Reworking a minibinder against a frog PACRG-like protein

The starting design was a 63-residue minibinder, built from two helices and modelled against the PACRG-like protein of the frog Engystomops pustulosus. All structures and binding effects described here are computed estimates, which only experiments could confirm.

The target sequence, possibly one domain of the full protein: MSPSQGLKETRHPYTFVSQEGFKELLMVPSAADKALPILPKVAAALKGALVHADGGVFERGLNGLVQLSAVVGPALNTHLKNLLTSLSKRLMDRKYKDGVTSALQKLEQYGGKESLGIIKSKIPTYCSIYS

The starting binder sequence: MMTLEELVEKYEDELAFLAQLYSIAKSFGEDGAALARKVKKEYEEEKKDMVEEAREAKEEEEQ

The predicted pose of the binder on its target:
Amino acid sequence: MSPSQGLKETRHPYTFVSQEGFKELLMVPSAADKALPILPKVAAALKGALVHADGGVFERGLNGLVQLSAVVGPALNTHLKNLLTSLSKRLMDRKYKDGVTSALQKLEQYGGKESLGIIKSKIPTYCSIYS
Amino acid sequence: MMTLEELVEKYEDELAFLAQLYSIAKSFGEDGAALARKVKKEYEEEKKDMVEEAREAKEEEEQ
Repeated sequence: MSPSQGLKETRHPYTFVSQEGFKELLMVPSAADKALPILPKVAAALKGALVHADGGVFERGLNGLVQLSAVVGPALNTHLKNLLTSLSKRLMDRKYKDGVTSALQKLEQYGGKESLGIIKSKIPTYCSIYS
Repeated sequence: MMTLEELVEKYEDELAFLAQLYSIAKSFGEDGAALARKVKKEYEEEKKDMVEEAREAKEEEEQ
């Protein structure tokens, strides 16, 4: 039996490297200063995870999005419309509905009043955390 | 029983994501150095696997 072959087949690059590394980068003390100049690049990487067919990859992208929002706050709002289209698609899936709703609430909290307007423009049924 | 086209498409998506993450990690300077090294290693391993699987698929077609 060759255990190295089995281990190779069970790994997925999006799951192990991206979630641990992305999370650790955003936890450094100067994360906002480092992320803001390259925010379009970071948003594009998250979009790739959010459009992925694998639900595990989507969930990790969703967690990364919330973490990015906490780090850069309202600066993320200019990218939010594009990222939200992937979330709205998953709201119809019972498996992801609660997680996506929770993430939207965090995005509103960190993005402020402007983010609420953007969220409601894409997801008209969304209820504000302040209502 | 993946076709050569399906194999290439699968690896291209994964490799593109790793390249994006490498670029982000490098932009963090010293704070991203450990991640950049890990991502580069994973990228090289995935590329090696893609080349090997493509070679095996081509050899089967020629027989």

The binder's first helix lay across a largely helical face of the target. Near one end, binder Glu14 rested on target Pro13 and Tyr14, while binder Phe17 met Ser18 and binder Gln20 met Ala45. Further along, binder Ile24 and Phe28 sat on a mostly nonpolar patch that included target Leu25, Val28, Ile38 and Val42, and binder Ser23 hydrogen-bonded to target Lys41. The second helix ran back past target Val28, Leu25, Val17 and Pro13. This was the first baseline, meaning the best design so far, on which each new design was built and against which it was judged.

With K10M+E14K, predicted affinity for the target stayed about level. Binder Lys10 had no consistent partner, whereas methionine reached target Arg11, and binder Leu21 picked up target Phe22. Meanwhile, lysine at binder position 14 gave up the glutamate's packing on target Pro13 and Tyr14. Gains and losses may have cancelled, and the baseline was unchanged.

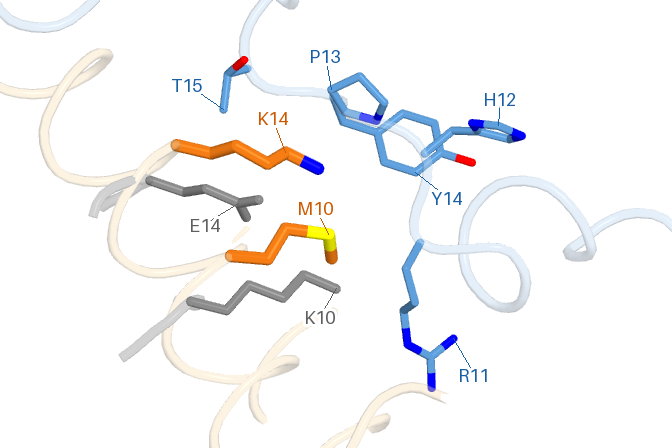
K10M+E14K near target Arg11, Pro13 and Tyr14, with old side chains in gray, new ones in orange and target residues in blue. Dashes in these pictures mark polar contacts in a single prediction; some don't hold up in repeat predictions, and the text doesn't count them.

With D13F+F17L, the modelled complex seemed far more loosely bound, and the pair was dropped. Binder Asp13 had made no lasting contact, while binder Phe17 had rested on target Ser18. The variant could not be placed reliably, so the effect of adding one aromatic ring could not be separated from that of removing another.

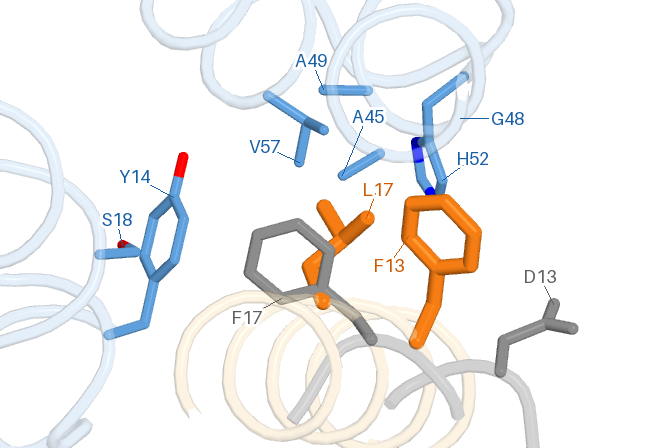
D13F+F17L with target Ser18, Gly48, His52 and Val57.

When the binder acquired Q20Y+E45Q, the complex was predicted to be much less stable, and no convincing binding mode emerged. Binder Gln20 had packed against target Ala45, whereas binder Glu45 had no regular partner. That makes the tyrosine the likelier cause, perhaps a poor fit against the target helix, though it was not tested alone.

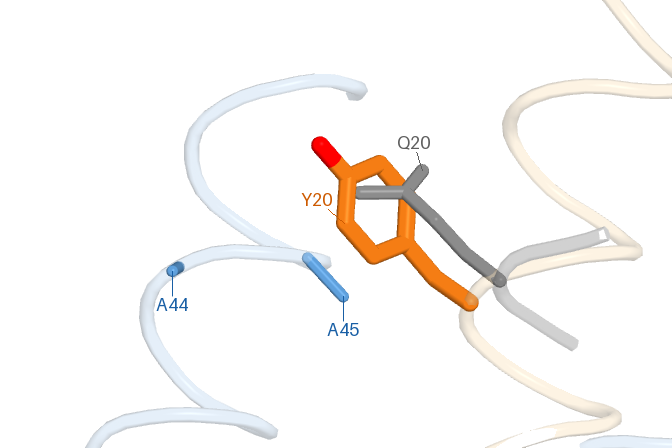
Q20Y beside target Ala44 and Ala45.

For the K10M+S27D design, binding was expected to increase. Binder Met10 now packed on target Pro13, where lysine had contributed no steady contact. Binder Asp27 kept the serine's contact with target Ile38 and added a salt bridge to target Lys41. A nonpolar chain against a proline ring and a carboxylate beside a lysine are both sensible matches, and either could have helped. Both replacements entered the baseline.

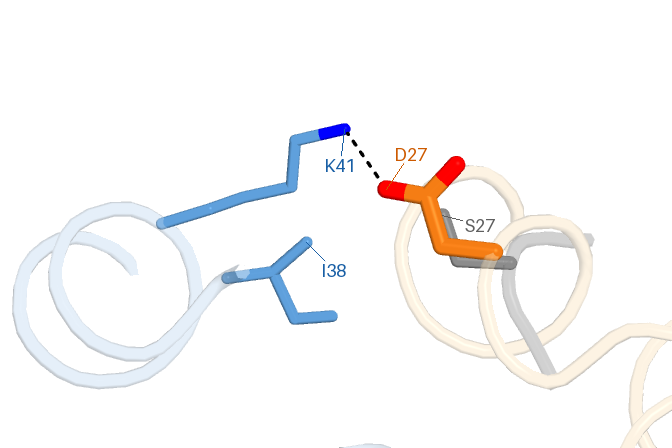
S27D with target Ile38 and Lys41.

In the case of Q20V+K38N, computed affinity fell steeply. The baseline had binder Gln20 on target Ala45 and a salt bridge from binder Lys38 to target Glu24. Valine is shorter than glutamine and less comfortable in a helix, and asparagine has no charge to offer a glutamate. Either change might explain why the binder's position became uncertain.

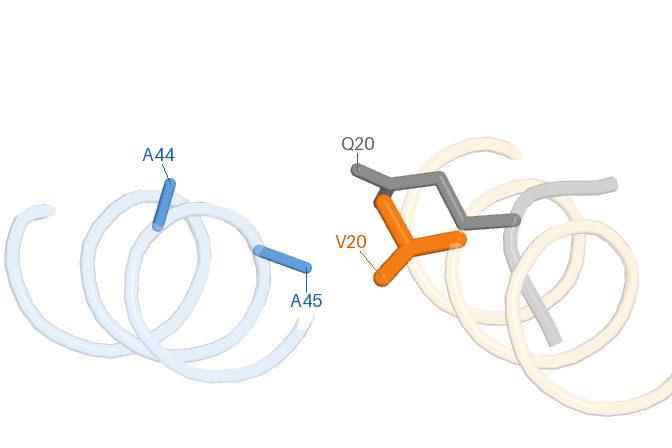
Q20V beside target Ala44 and Ala45.

With L18N+E60L, the binder appeared much more weakly held in the prediction. Binder Leu18 had packed on target Ser18, but the polar asparagine only grazed Val17 and Ser18. Binder position 60 had no persistent contact in either form. The binder shifted, gaining among other things a salt bridge from its Asp31 to target Lys34. In exchange, binder Glu14 lost a hydrogen bond to the backbone of target Thr15, binder Phe17 left Arg60, and binder Ile24 left Leu25. Leu18 may therefore have helped to seat the helix.

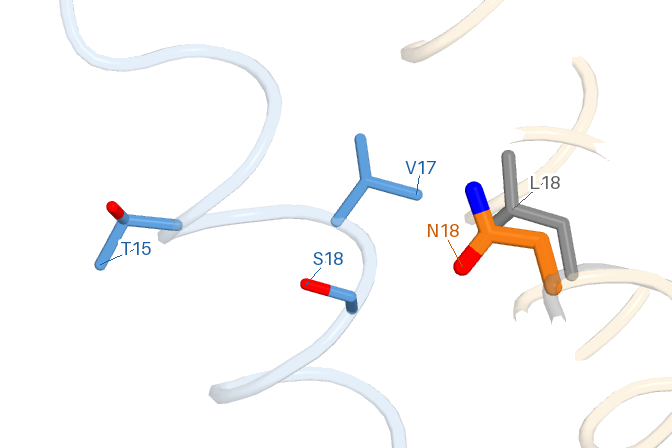
L18N with target Thr15, Val17 and Ser18.

Given E46V, the modelled complex was about as stable as before. Binder Glu46 had leaned on target Thr15, which the shorter valine hardly reached, and binder Ile24 lost touch with target Leu25. Neither contact seemed essential, but the replacement offered no advantage and was left behind.

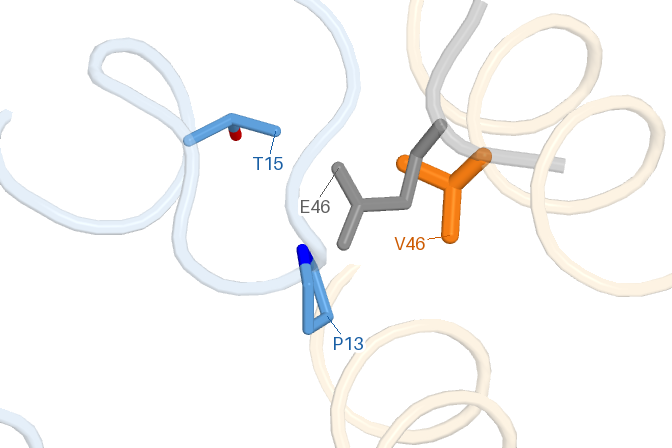
E46V near target Pro13 and Thr15.

For M10K+L21H, binding was expected to fall far below the baseline. Binder Met10 had covered target Pro13, and binder Leu21 had lain against target Gly21. The variant had no trustworthy placement. Since the starting design had docked with Lys10, suspicion falls more on histidine, a polar ring pressed toward the bare helix surface that a glycine leaves.

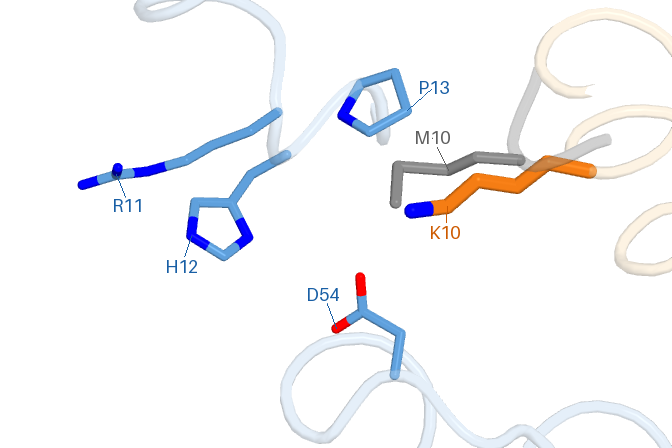
M10K, overlaid on the earlier design's pose, with target Arg11, Pro13 and Asp54.

In the event of L18F+I24V, predicted affinity dropped sharply, and the docking became unreliable. Binder Leu18 had sat on target Ser18, and binder Ile24 among target Phe22, Leu25, Lys41 and Val42. Both replacements kept a nonpolar character, so shape was the probable issue: phenylalanine might crowd one site, or valine underfill the other.

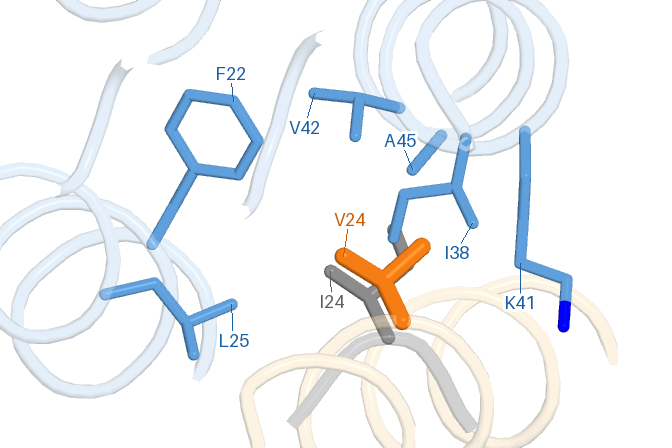
I24V among target Phe22, Leu25, Lys41 and Val42.

With L7F+I24Y, the computed complex looked far looser, with no well-defined arrangement. Binder Leu7 had not been a steady part of the interface, but binder Ile24 occupied the hollow around target Phe22 and Val42. Tyrosine's long ring and hydroxyl may not have fitted there, although the accompanying phenylalanine could not be ruled out.

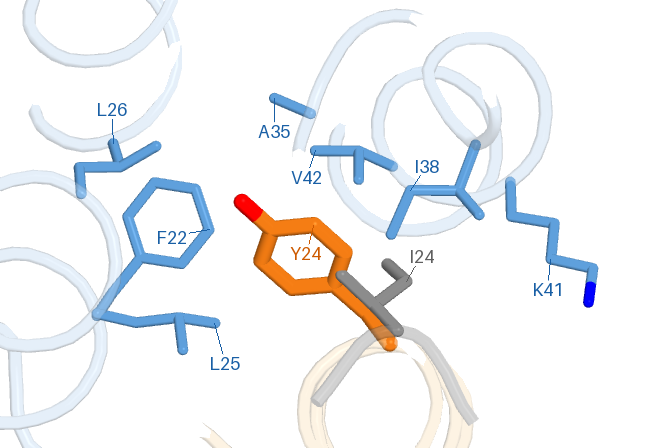
I24Y among target Phe22, Leu25, Ile38, Lys41 and Val42.

Once the binder took on D31V+G32A, the complex was predicted to be far less stable. At the start of the binder's second helix, Asp31 had touched target Val28 and Gly32 had just brushed target Leu25. Those light contacts do not explain why no clear docking remained. Aspartate and glycine often support tight turns, so the link between the helices may have suffered.

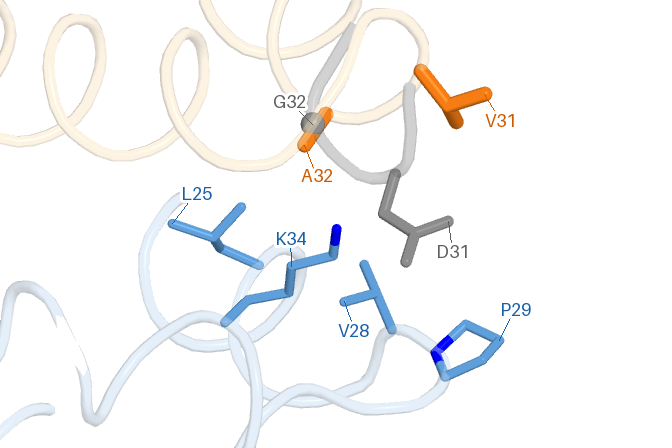
D31V+G32A, overlaid on the earlier design's pose, with target Leu25, Val28 and Lys34.

For Q20K+G32V, expected binding decreased greatly, and the model could not settle on a position. Lysine in place of binder Gln20, the partner of target Ala45, would bring positive charge toward the helix carrying target Lys41. Valine in place of binder Gly32 would add bulk beside target Leu25. Both are plausible liabilities, and neither was isolated.

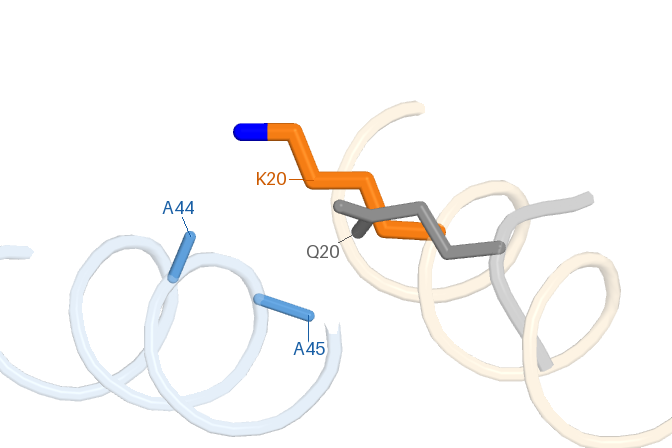
Q20K beside target Ala44 and Ala45.

In the case of I24K alone, affinity was predicted to plunge, and the binder had no dependable placement. The isoleucine had packed against target Phe22, Leu25, Val42 and Lys41. Lysine would put a charge into that greasy hollow, next to another positive group. Together with the valine and tyrosine designs, this suggested a site that is particular about both shape and polarity.

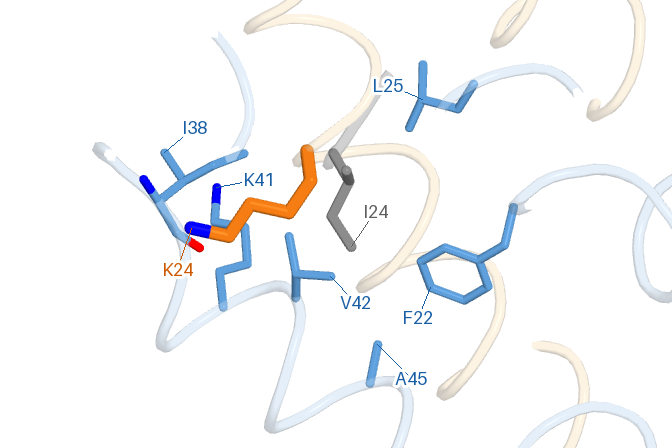
I24K, overlaid on the earlier design's pose, among target Phe22, Leu25, Lys41 and Val42.

With E14L, the modelled complex seemed much more loosely bound. In this baseline, binder Glu14 packed on target Tyr14, hydrogen-bonded to Ser18 and the Thr15 backbone, and formed a salt bridge with Arg60. Leucine could only pack, on target Pro13 and Tyr14. Binder Phe17, Leu18 and Glu42 also lost their respective contacts with target Arg60, Ser18 and Thr15. The carboxylate probably anchored this region. E14K had been tolerated earlier, but alongside K10M and in a design where Glu14 had not formed this polar network.

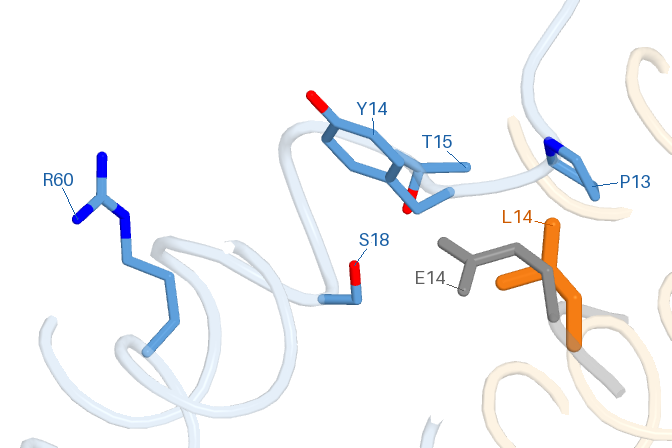
E14L with target Pro13, Tyr14, Thr15, Ser18 and Arg60.

When the binder acquired D13F by itself, the complex was predicted to be more stable. Binder Asp13 had been hydrogen-bonding to target His52, whereas phenylalanine spread over target Gly48, His52 and Val57. That broader packing apparently outweighed the loss of both this bond and the one from binder Glu14 to the target's Thr15 backbone. Phe13 joined the baseline. In hindsight, F17L was the likelier problem in D13F+F17L, though that pair had been built on a different baseline.

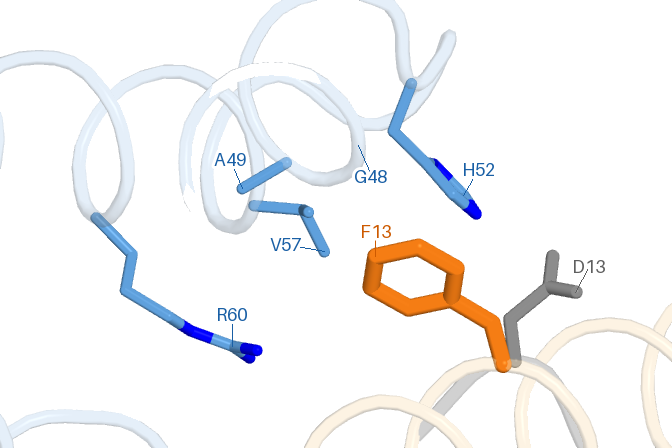
D13F with target Gly48, Ala49, His52 and Val57.

For E14D+I24Y, binding was expected to drop far below the new baseline, and no credible complex was found. Aspartate kept the charge of binder Glu14 but may have been too short to reach target Ser18 and Arg60. Tyrosine again replaced binder Ile24 in the hollow by target Phe22 and Val42. Two well-connected positions changed together, so the blame could not be divided.

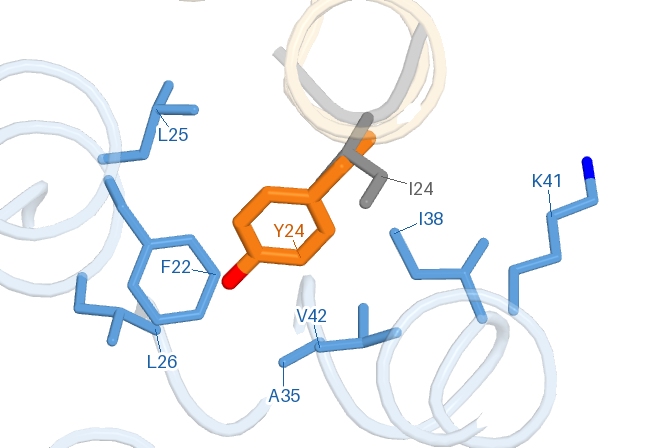
I24Y among target Phe22, Leu25, Ile38, Lys41 and Val42.

With V51P+E53D, predicted affinity increased, and both replacements were kept. Binder position 51 had no steady contact before or after. Binder Glu53 had skimmed target Leu7 and Arg11, and aspartate only skimmed target Lys8, so the direct contacts do not explain the gain. Elsewhere, binder Leu7 gained target Pro13, and binder Met10 gained target Tyr14. Proline can bend a helix and might have let this end of the binder settle differently, but it was not tested alone.

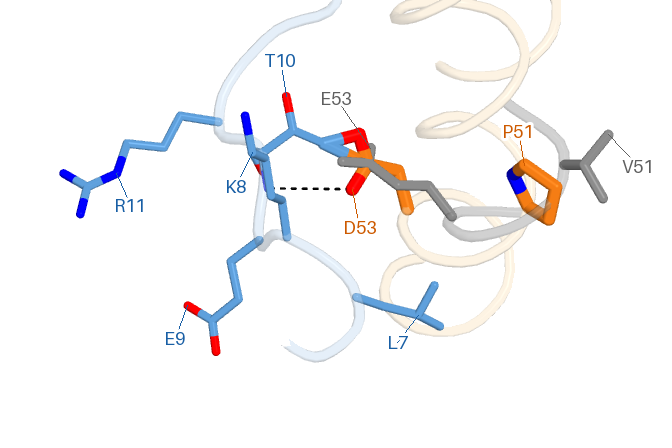
V51P+E53D with target Leu7, Lys8, Glu9 and Arg11.

That design was the best overall. It carried K10M+D13F+S27D+V51P+E53D, had a confidently modelled interface, and was predicted to bind far better than the starting design.

The final binder sequence: MMTLEELVEMYEFELAFLAQLYSIAKDFGEDGAALARKVKKEYEEEKKDMPEDAREAKEEEEQ

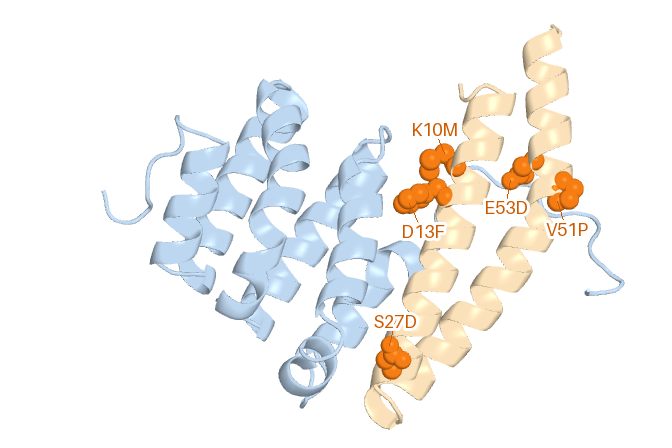
The whole final complex, with the target in pale blue, the binder in pale orange and the side chains that differ from the start as orange spheres.

For this target, the predictions favor an interface carried mainly by the binder's first helix. The clearest preferences, each from a single replacement, are phenylalanine at binder position 13 over target Gly48, His52 and Val57, glutamate at 14 facing target Ser18 and Arg60, and isoleucine at 24 against target Phe22 and Val42. Paired replacements give more tentative support to binder Met10 on target Pro13 and binder Asp27 beside target Lys41. They also argue for keeping binder Phe17, Leu18 and Leu21 as nonpolar packing, Gln20 against target Ala45, and Lys38 opposite target Glu24. Binder Phe28 covered the patch around target Val28 and Ile38 but was never varied. Pro51 and Asp53 were favored as a pair, apparently indirectly.

The predictions weigh against putting a positive charge at binder position 24 or trading the carboxylate at 14 for a plain hydrocarbon. Less certainly, they also discourage resizing either side chain, placing polar groups at 18 or 21, and altering Asp31 and Gly32 at the start of the second helix.